Q: How does a binder grip a patch of leucines, alanines and exposed backbone bordered by arginines and glutamates? That is the chemical problem at this site on acylphosphatase, and the binder is a nanobody.

The target sequence: MRRARVLVAGRVQGVGFRAATRERALALGLTGRVANRPDGRVVAEVQGPEAAVAAFLAWVRTGPPWARVERVEAEDLPPDPAETRFEIRPFPWGGAS

The starting nanobody: DVQLVESGGGLVQAGGSLGLSCAASGTLSKYHVWGWYRQAPGKQREMVATSTSLGITDYADSAKGRFTISRDNAKNTVYLQMNSLKPEDTAVYYCNYRGIGSDTPSRDYWGQGTQVTVSS

A model of the two together, with the target as the first chain:
Amino acid sequence: MRRARVLVAGRVQGVGFRAATRERALALGLTGRVANRPDGRVVAEVQGPEAAVAAFLAWVRTGPPWARVERVEAEDLPPDPAETRFEIRPFPWGGAS
Amino acid sequence: DVQLVESGGGLVQAGGSLGLSCAASGTLSKYHVWGWYRQAPGKQREMVATSTSLGITDYADSAKGRFTISRDNAKNTVYLQMNSLKPEDTAVYYCNYRGIGSDTPSRDYWGQGTQVTVSS
């Protein structure tokens, strides 16, 4: 079980990126979330088997056809075993302390 | 609901091979993860191999290089080819189908299990 956060910069908002991320994550059997940030980037967290997370991280460097991905930053996070879905959620996420 | 039917188990000598299959029927999810799991007597059930809807596979360390998961989407069937079998591979093997929910939680379905016995 691996969890990763990714920040995607470029022409990535308004091009169907969040919807494509959700569809890709579901096809890979991943849970997590994706949002547009106010700074124009897309943030996602994905969780599941290591090979599926790796496949997602490889895909996000390209994204959907209308996107132009210029930079991807990724970091590993502790897994959340309670997570059972992949959601498009408004930023900031429910962890605002 | 999803029903799973496993087949292909049996007795084999060490170093031999077996192929397992599992067919799914019922209300199938657009996105899903196939899995093969096993449970030896007195041990916890463990993952052997998984395959996503995109064909991304994952293997337990004990299975890498010897076992291959594959799938036939037209038949809703998953396979496990087991080569170079060892007595330690003796277990009941279970097929798992995880229907991936978009608006609902994912659900696991399990087969009844098929016995694999590897004699020394």

A: It has to cover nonpolar surface while accommodating the polar groups around it. At the start, CDR1 and CDR2 meet the target helix around A27 and L28, CDR2 also reaches target P49 and A51, and CDR3 extends to target R22 and R85. Numbering is sequential along each chain and follows no antibody scheme. All structures and binding effects here are predicted rather than measured. Each round mutates the best design so far, called the parent.

Q: Is it true that K30R with T52R would leave binding unaffected?

A: No, predicted binding drops sharply. In the parent, K30 has no steady target contact and T52 rests against target L28. The variant has no reliable pose. Arginine may be too bulky at position 52, but the two mutations aren't separated.

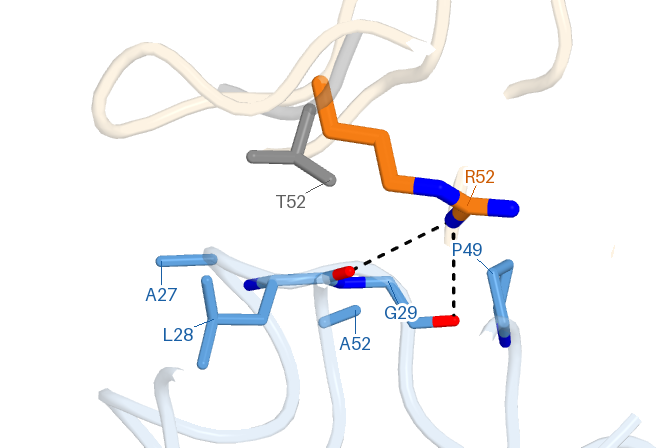
T52R is shown near target A27, L28, G29, P49 and A52, with the old side chain gray, the new one orange and target residues blue. Only one of the repeated predictions is pictured each time, with dashes for its possible hydrogen bonds; the discussion ignores those that don't recur across predictions.

Q: Would you estimate that Y31Q with S53A improves, impairs or maintains binding?

A: It likely impairs it severely. Y31 hydrogen-bonds to target E23 and covers target L26 and A27, while S53 pairs backbone to backbone with that alanine. The variant can't be placed with confidence. Since alanine keeps serine's backbone groups, losing the tyrosine is the more plausible cause.

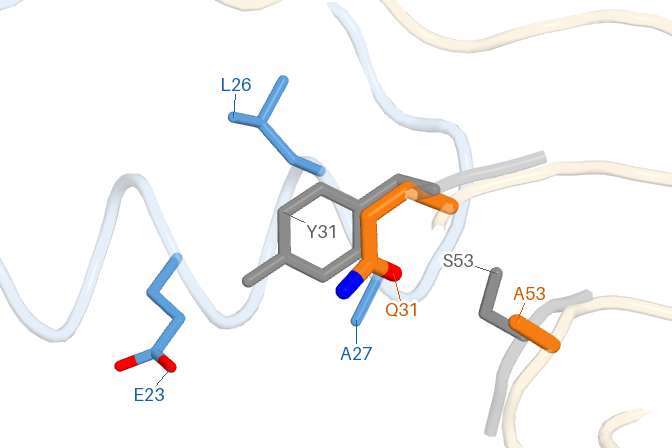
Y31Q and S53A are shown with target E23, L26 and A27.

Q: Do T52S and L54I improve affinity?

A: No, predicted affinity is steady, so the parent stays. S52 touches target L28 as threonine does. I54 keeps leucine's packing against target A27 and L28, but loses the contact with target R24 and the backbone bond to A27. Binder D58 gains a hydrogen bond to the backbone of target A51, perhaps compensating.

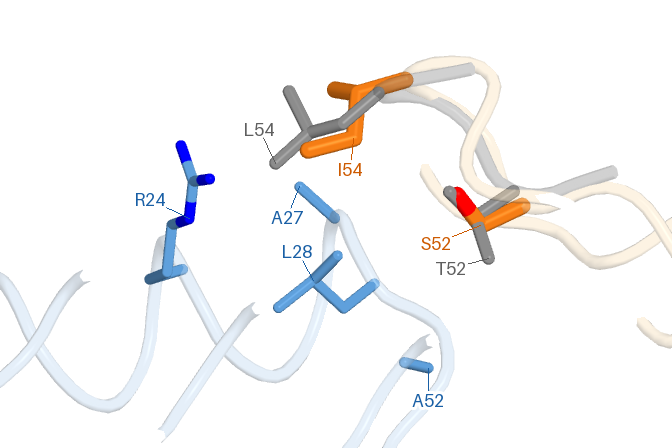
L54I and T52S are shown with target R24, A27, L28 and A52.

Q: Does I56V with I100F cost us anything in binding?

A: No, it gains binding in the prediction and becomes the parent. V56 keeps isoleucine's contacts with target L28, A51 and A55. F100 touches target G29 but gives up target L26, and binder S102 loses its hydrogen bond to target R22. These contacts don't explain the gain, and neither mutation can be credited alone.

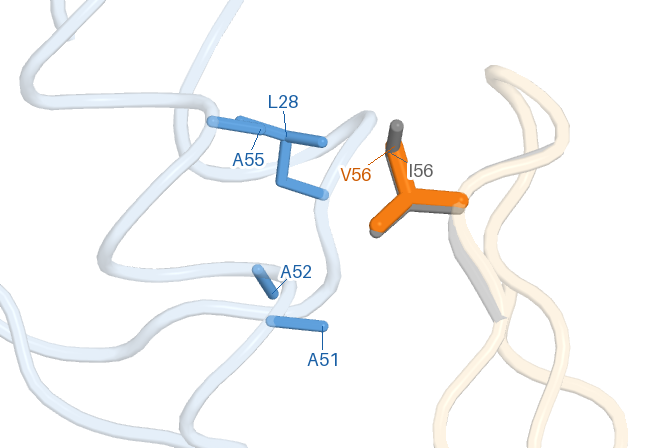
I56V is shown with target L28, A51, A52 and A55.

Q: Is H32Y with F100I affinity-enhancing, affinity-reducing or neutral?

A: Affinity-reducing, as modelled. Neither histidine nor tyrosine at 32 touches the target steadily. I100 regains target L26 alongside G29, and binder S106 adds a hydrogen bond to the backbone of target T84. A drop despite added contacts hints that phenylalanine suits position 100 better, though H32Y could be responsible.

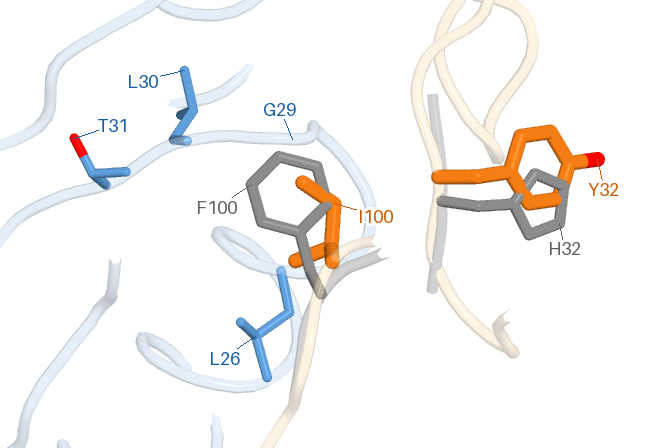
F100I and H32Y are shown with target L26, G29, L30 and T31.

Q: Would T52N leave binding unaffected?

A: No, binding is predicted to rise, and N52 is carried forward. Asparagine keeps threonine's packing against target L28 and adds a hydrogen bond to that residue's backbone. Its amide probably reaches a polar group that the shorter hydroxyl cannot. Binder S106 also gains a bond to the backbone of target T84.

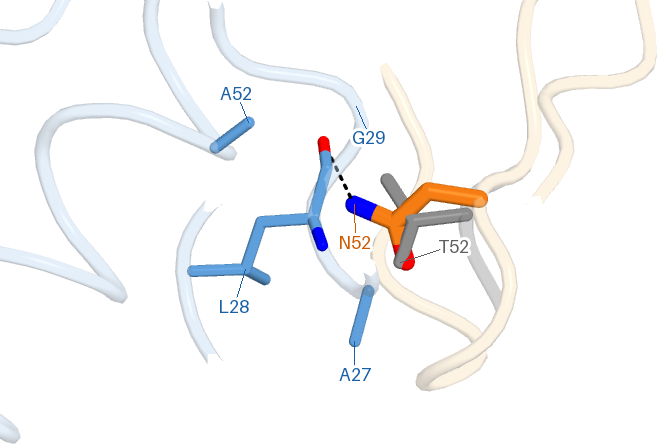
T52N is shown with target A27, L28, G29 and A52.

Q: What is your estimate for N52I with S102A?

A: It likely impairs binding greatly. I52 touches target L28 and A52, but its side chain can't hydrogen-bond. S102 sits against target R22, whereas A102 only grazes target R22 and L26. Binder S53, D103 and S106 also lose bonds to the target backbone at A27, F86 and T84, respectively, suggesting a wider loosening.

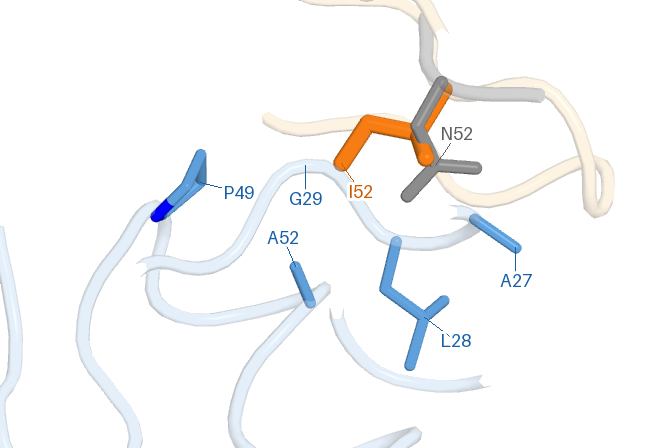
N52I is shown with target A27, L28, G29, P49 and A52.

Q: Does L54R improve affinity?

A: No, computed affinity drops steeply, and no dependable pose emerges. L54 lies across target R24, A27 and L28. Arginine would bring a positive charge onto a largely nonpolar patch beside another arginine, which may explain the loss.

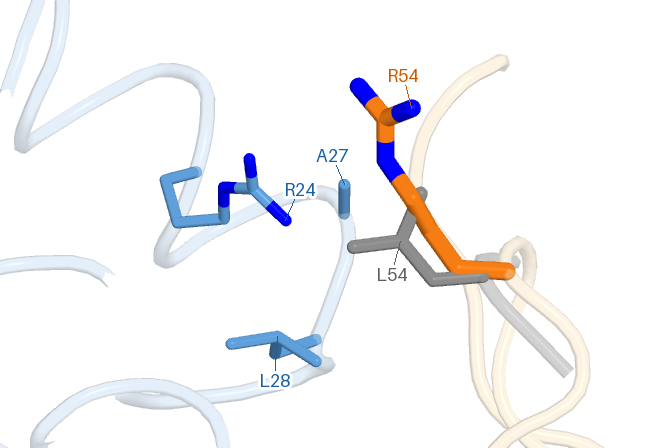
L54R, laid onto the parent's pose, is shown with target R24, A27 and L28.

Q: Do Y31R and D58S cost us anything?

A: Yes, much of the predicted binding is lost, and the nanobody sits differently. In the parent, Y31 bonds to target E23, while D58 touches target P49 and bonds to the target backbone at E50 and A51. Now R31 bonds to the backbone of target T84, near the like charge of target R85, and S58 bonds to target R24. Replacing two anchors together may let the binder shift.

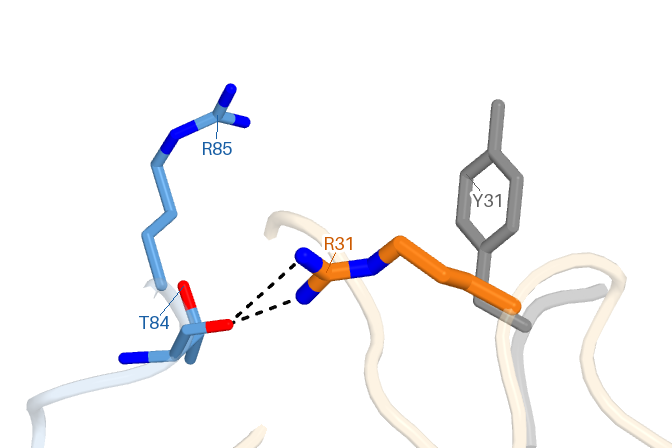
Y31R is shown with target T84 and R85, with the old binder laid onto the new pose.

Q: How would you classify S53L with F100W?

A: Affinity-reducing, by prediction. L53 still touches target A27 but lacks serine's backbone bond to it. W100 covers target L26 and G29, as F100 does in the current parent. Binder D103 loses its backbone bonds with target R85 and F86, while binder S102 trades packing against target R22 for a backbone bond. Either larger side chain might disturb the backbone fit.

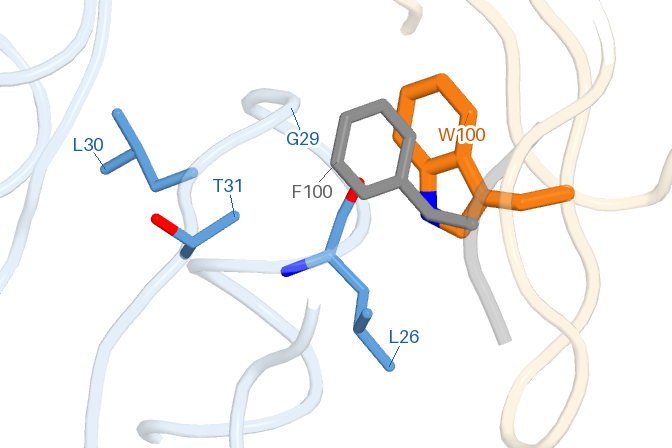
F100W is shown with target L26, G29, L30 and T31.

Q: Is it true that V33L with S102R would leave binding unchanged?

A: No, modelled binding rises, and both mutations enter the parent. V33 only brushes target L28 and G29, whereas the longer leucine reaches target P49. R102 keeps serine's contact with target R22 and adds a salt bridge to target E23, which may outweigh the repulsion between the arginines. Each mutation's share is unresolved. Binder D58 also gains contact with target E50 and a bond to the backbone of target A52.

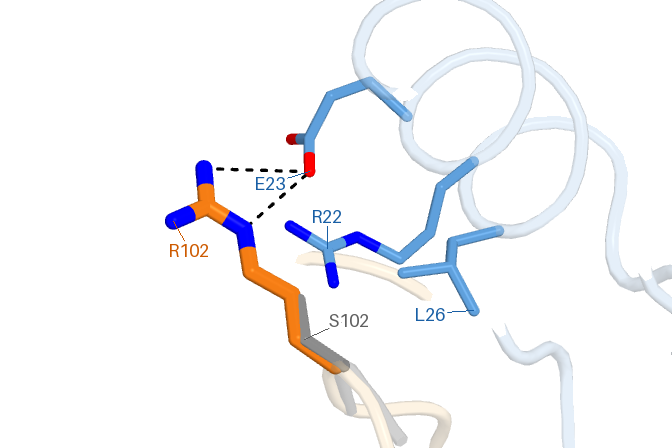
S102R is shown with target R22, E23 and L26.

Q: Would L33Q with F100M improve, impair or maintain binding?

A: It likely maintains it, and the parent is kept. Q33 only skims target L28, G29 and P49, giving up leucine's firmer contact with the proline. M100 covers target L26 and G29 like phenylalanine, and binder R102 adds contact with that leucine. A flexible nonpolar chain seems an adequate substitute for the ring in this pairing.

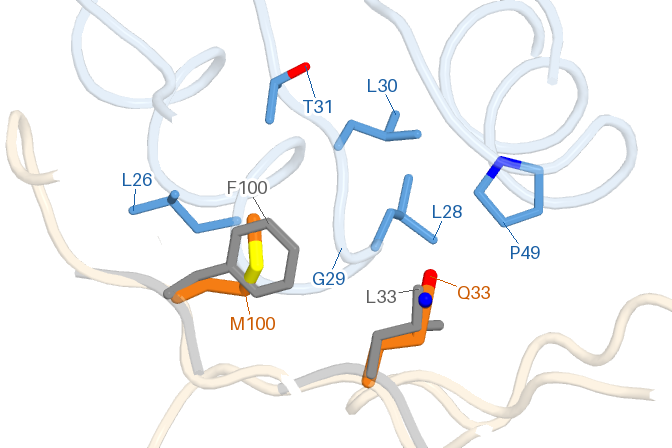
F100M and L33Q are shown with target L26, L28, G29, L30, T31 and P49.

Q: Can you tell me whether Y31W with L54T improves affinity?

A: No, expected affinity falls a long way, with no trustworthy pose. The parent's Y31 and L54 together cover the target helix from E23 to L28. Tryptophan lacks tyrosine's hydroxyl and threonine offers less nonpolar surface than leucine, so both could contribute.

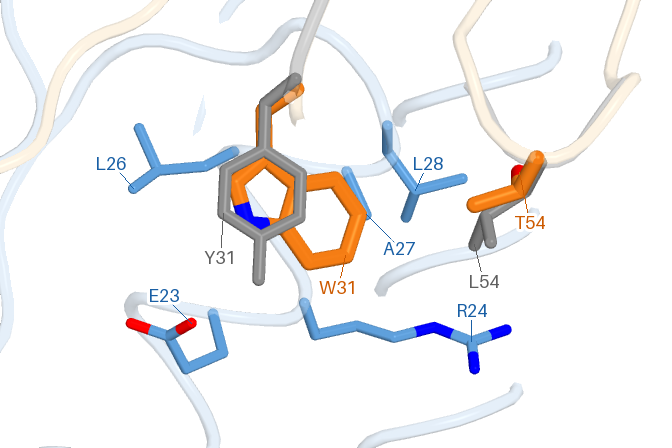
Y31W and L54T, laid onto the parent's pose, are shown with target E23, R24, L26, A27 and L28.

Q: Is there any cost to Y31W with R102K?

A: Yes, binding is predicted to weaken. W31 still lies against target E23, L26 and A27, but loses tyrosine's hydrogen bond to E23. K102 stays beside target R22 without arginine's salt bridge to E23. That glutamate thus loses both polar partners, a plausible reason for the drop.

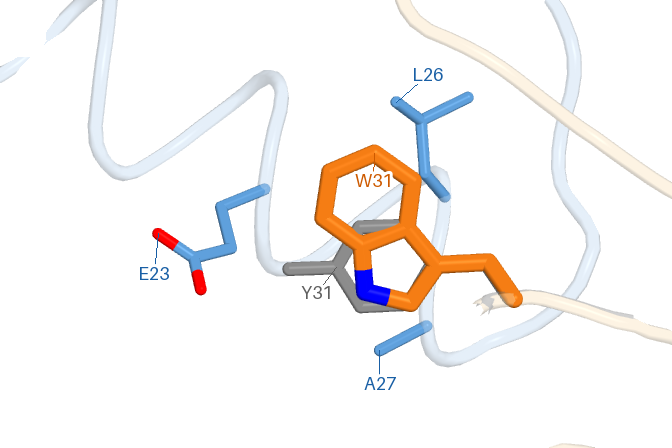
Y31W is shown with target E23, L26 and A27.

Q: Is V56F enhancing, reducing or neutral for affinity?

A: Reducing, in the prediction. V56 fits against target L28 and A51, while F56 meets target L28 and A55. Nearby, binder D58 loses its bond to the backbone of target A52. The ring may be too large to let this stretch of CDR2 sit closely.

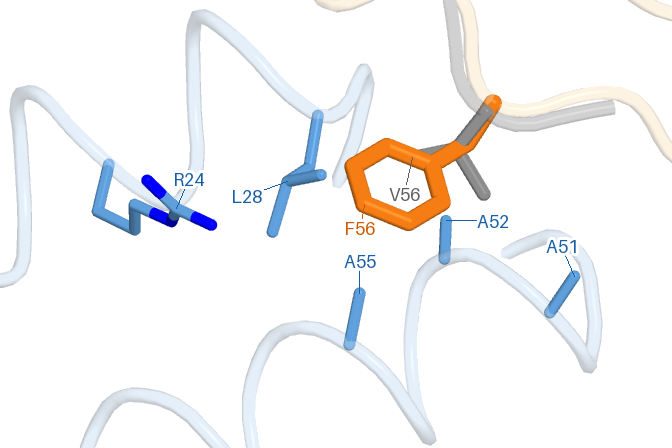
V56F is shown with target R24, L28, A51, A52 and A55.

Q: Would S53T leave binding unaffected?

A: Yes, predicted binding is essentially unaffected, and S53 stays. Both residues touch target A27 and pair with its backbone. That bond uses the binder's main chain, and there appears to be room for an added methyl group.

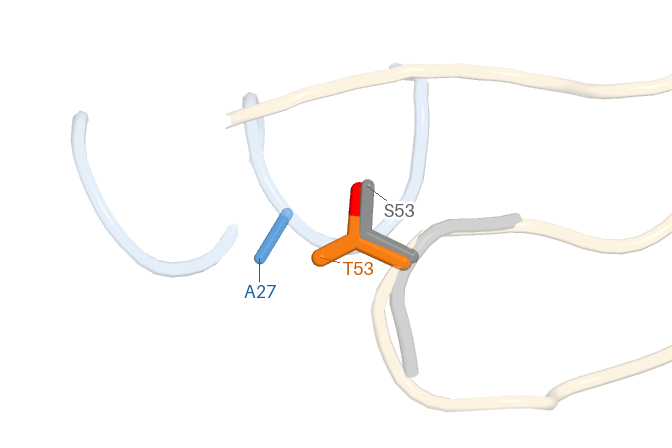
S53T is shown with target A27.

Q: What do you expect from Y31R with P105W?

A: It likely impairs binding. R31 replaces tyrosine's hydrogen bond to target E23 with a salt bridge and still covers target L26 and A27. W105 adds target T84 to proline's contact with target R85, and binder F100 and T104 gain contacts too. However, binder R102 loses its hold on target R22 and E23. The new arginine may simply displace the existing one from the glutamate.

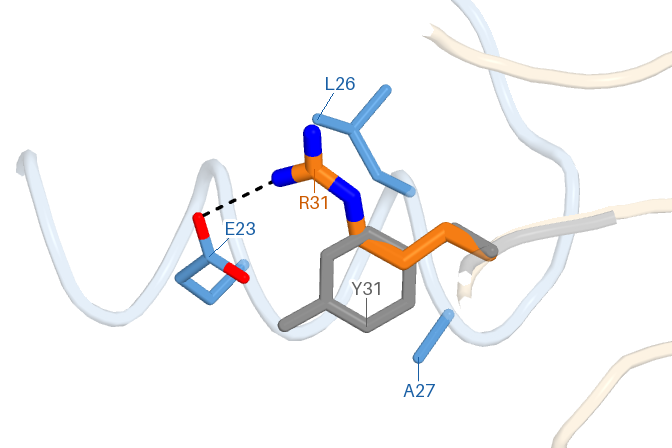
Y31R is shown with target E23, L26 and A27.

Q: Does F100Q improve affinity?

A: No, computed affinity drops. Glutamine keeps the contacts with target L26 and G29 and even adds a hydrogen bond to the backbone of target L30. That bond probably fails to repay the cost of stripping water from an amide and giving up a nonpolar ring.

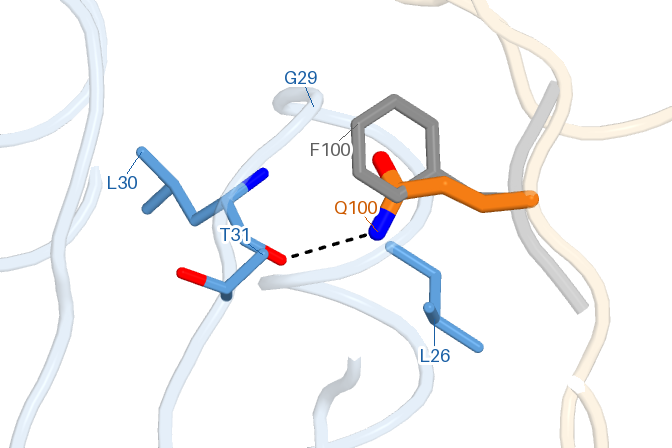
F100Q is shown with target L26, G29, L30 and T31.

Q: Does R107K cost us anything?

A: No cost is predicted; binding holds, and the parent stays. Neither side chain at this CDR3 position contacts the target steadily, and the positive charge is conserved.

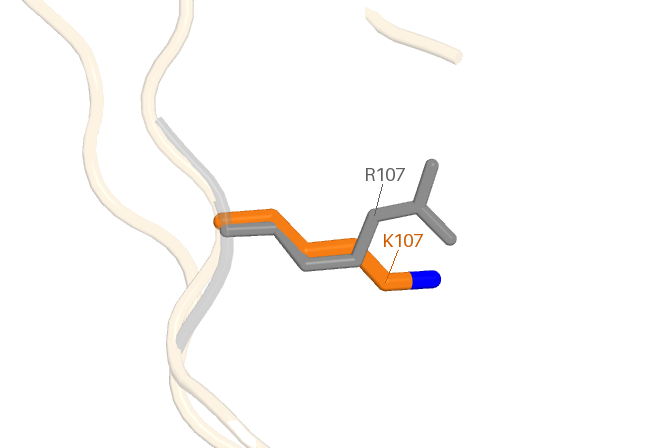
R107K is shown with no target residue close enough to draw.

Q: Which design comes out best overall?

A: The one carrying V33L, T52N, I56V, I100F and S102R. It is predicted to bind far better than the start, with a confidently modelled interface.

Its sequence: DVQLVESGGGLVQAGGSLGLSCAASGTLSKYHLWGWYRQAPGKQREMVATSNSLGVTDYADSAKGRFTISRDNAKNTVYLQMNSLKPEDTAVYYCNYRGFGRDTPSRDYWGQGTQVTVSS

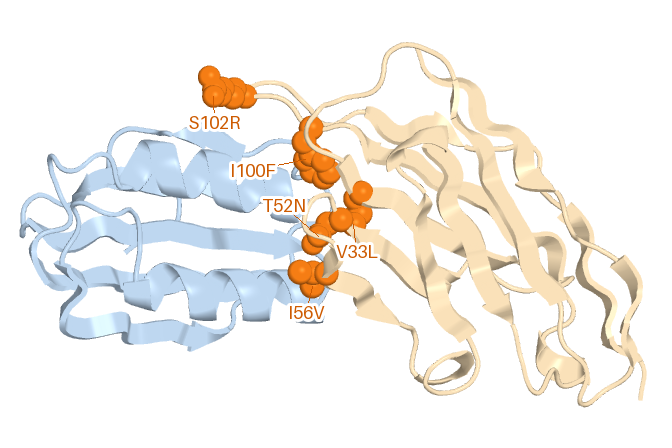
The whole final complex is shown with the target pale blue, the binder pale orange and side chains that differ from the start as orange spheres.

Q: So what does this target want from a binder?

A: The predictions favor nonpolar cover over target L26 to G29, supplied by leucine at binder position 54, a compact valine at 56 and phenylalanine, or perhaps methionine, at 100. Leucine at 33 reaches target P49, though that contact seems less essential.

They also favor hydrogen bonds to the target's backbone: asparagine at 52 for target L28, a small serine or threonine at 53 whose main chain pairs with target A27, and aspartate at 58 for target E50 to A52. At the charged edge, binder Y31 and R102 share target E23, binder D103 pairs with target R22, and binder P105 and S106 meet target R85 and T84.

The clearest things to avoid, since each lowers predicted binding alone, are arginine at 54, phenylalanine at 56 and glutamine at 100. Paired mutations also argue against replacing Y31, putting arginine or isoleucine at 52, or putting leucine at 53. An added contact appears useful only when its chemistry suits the spot and the surrounding bonds survive.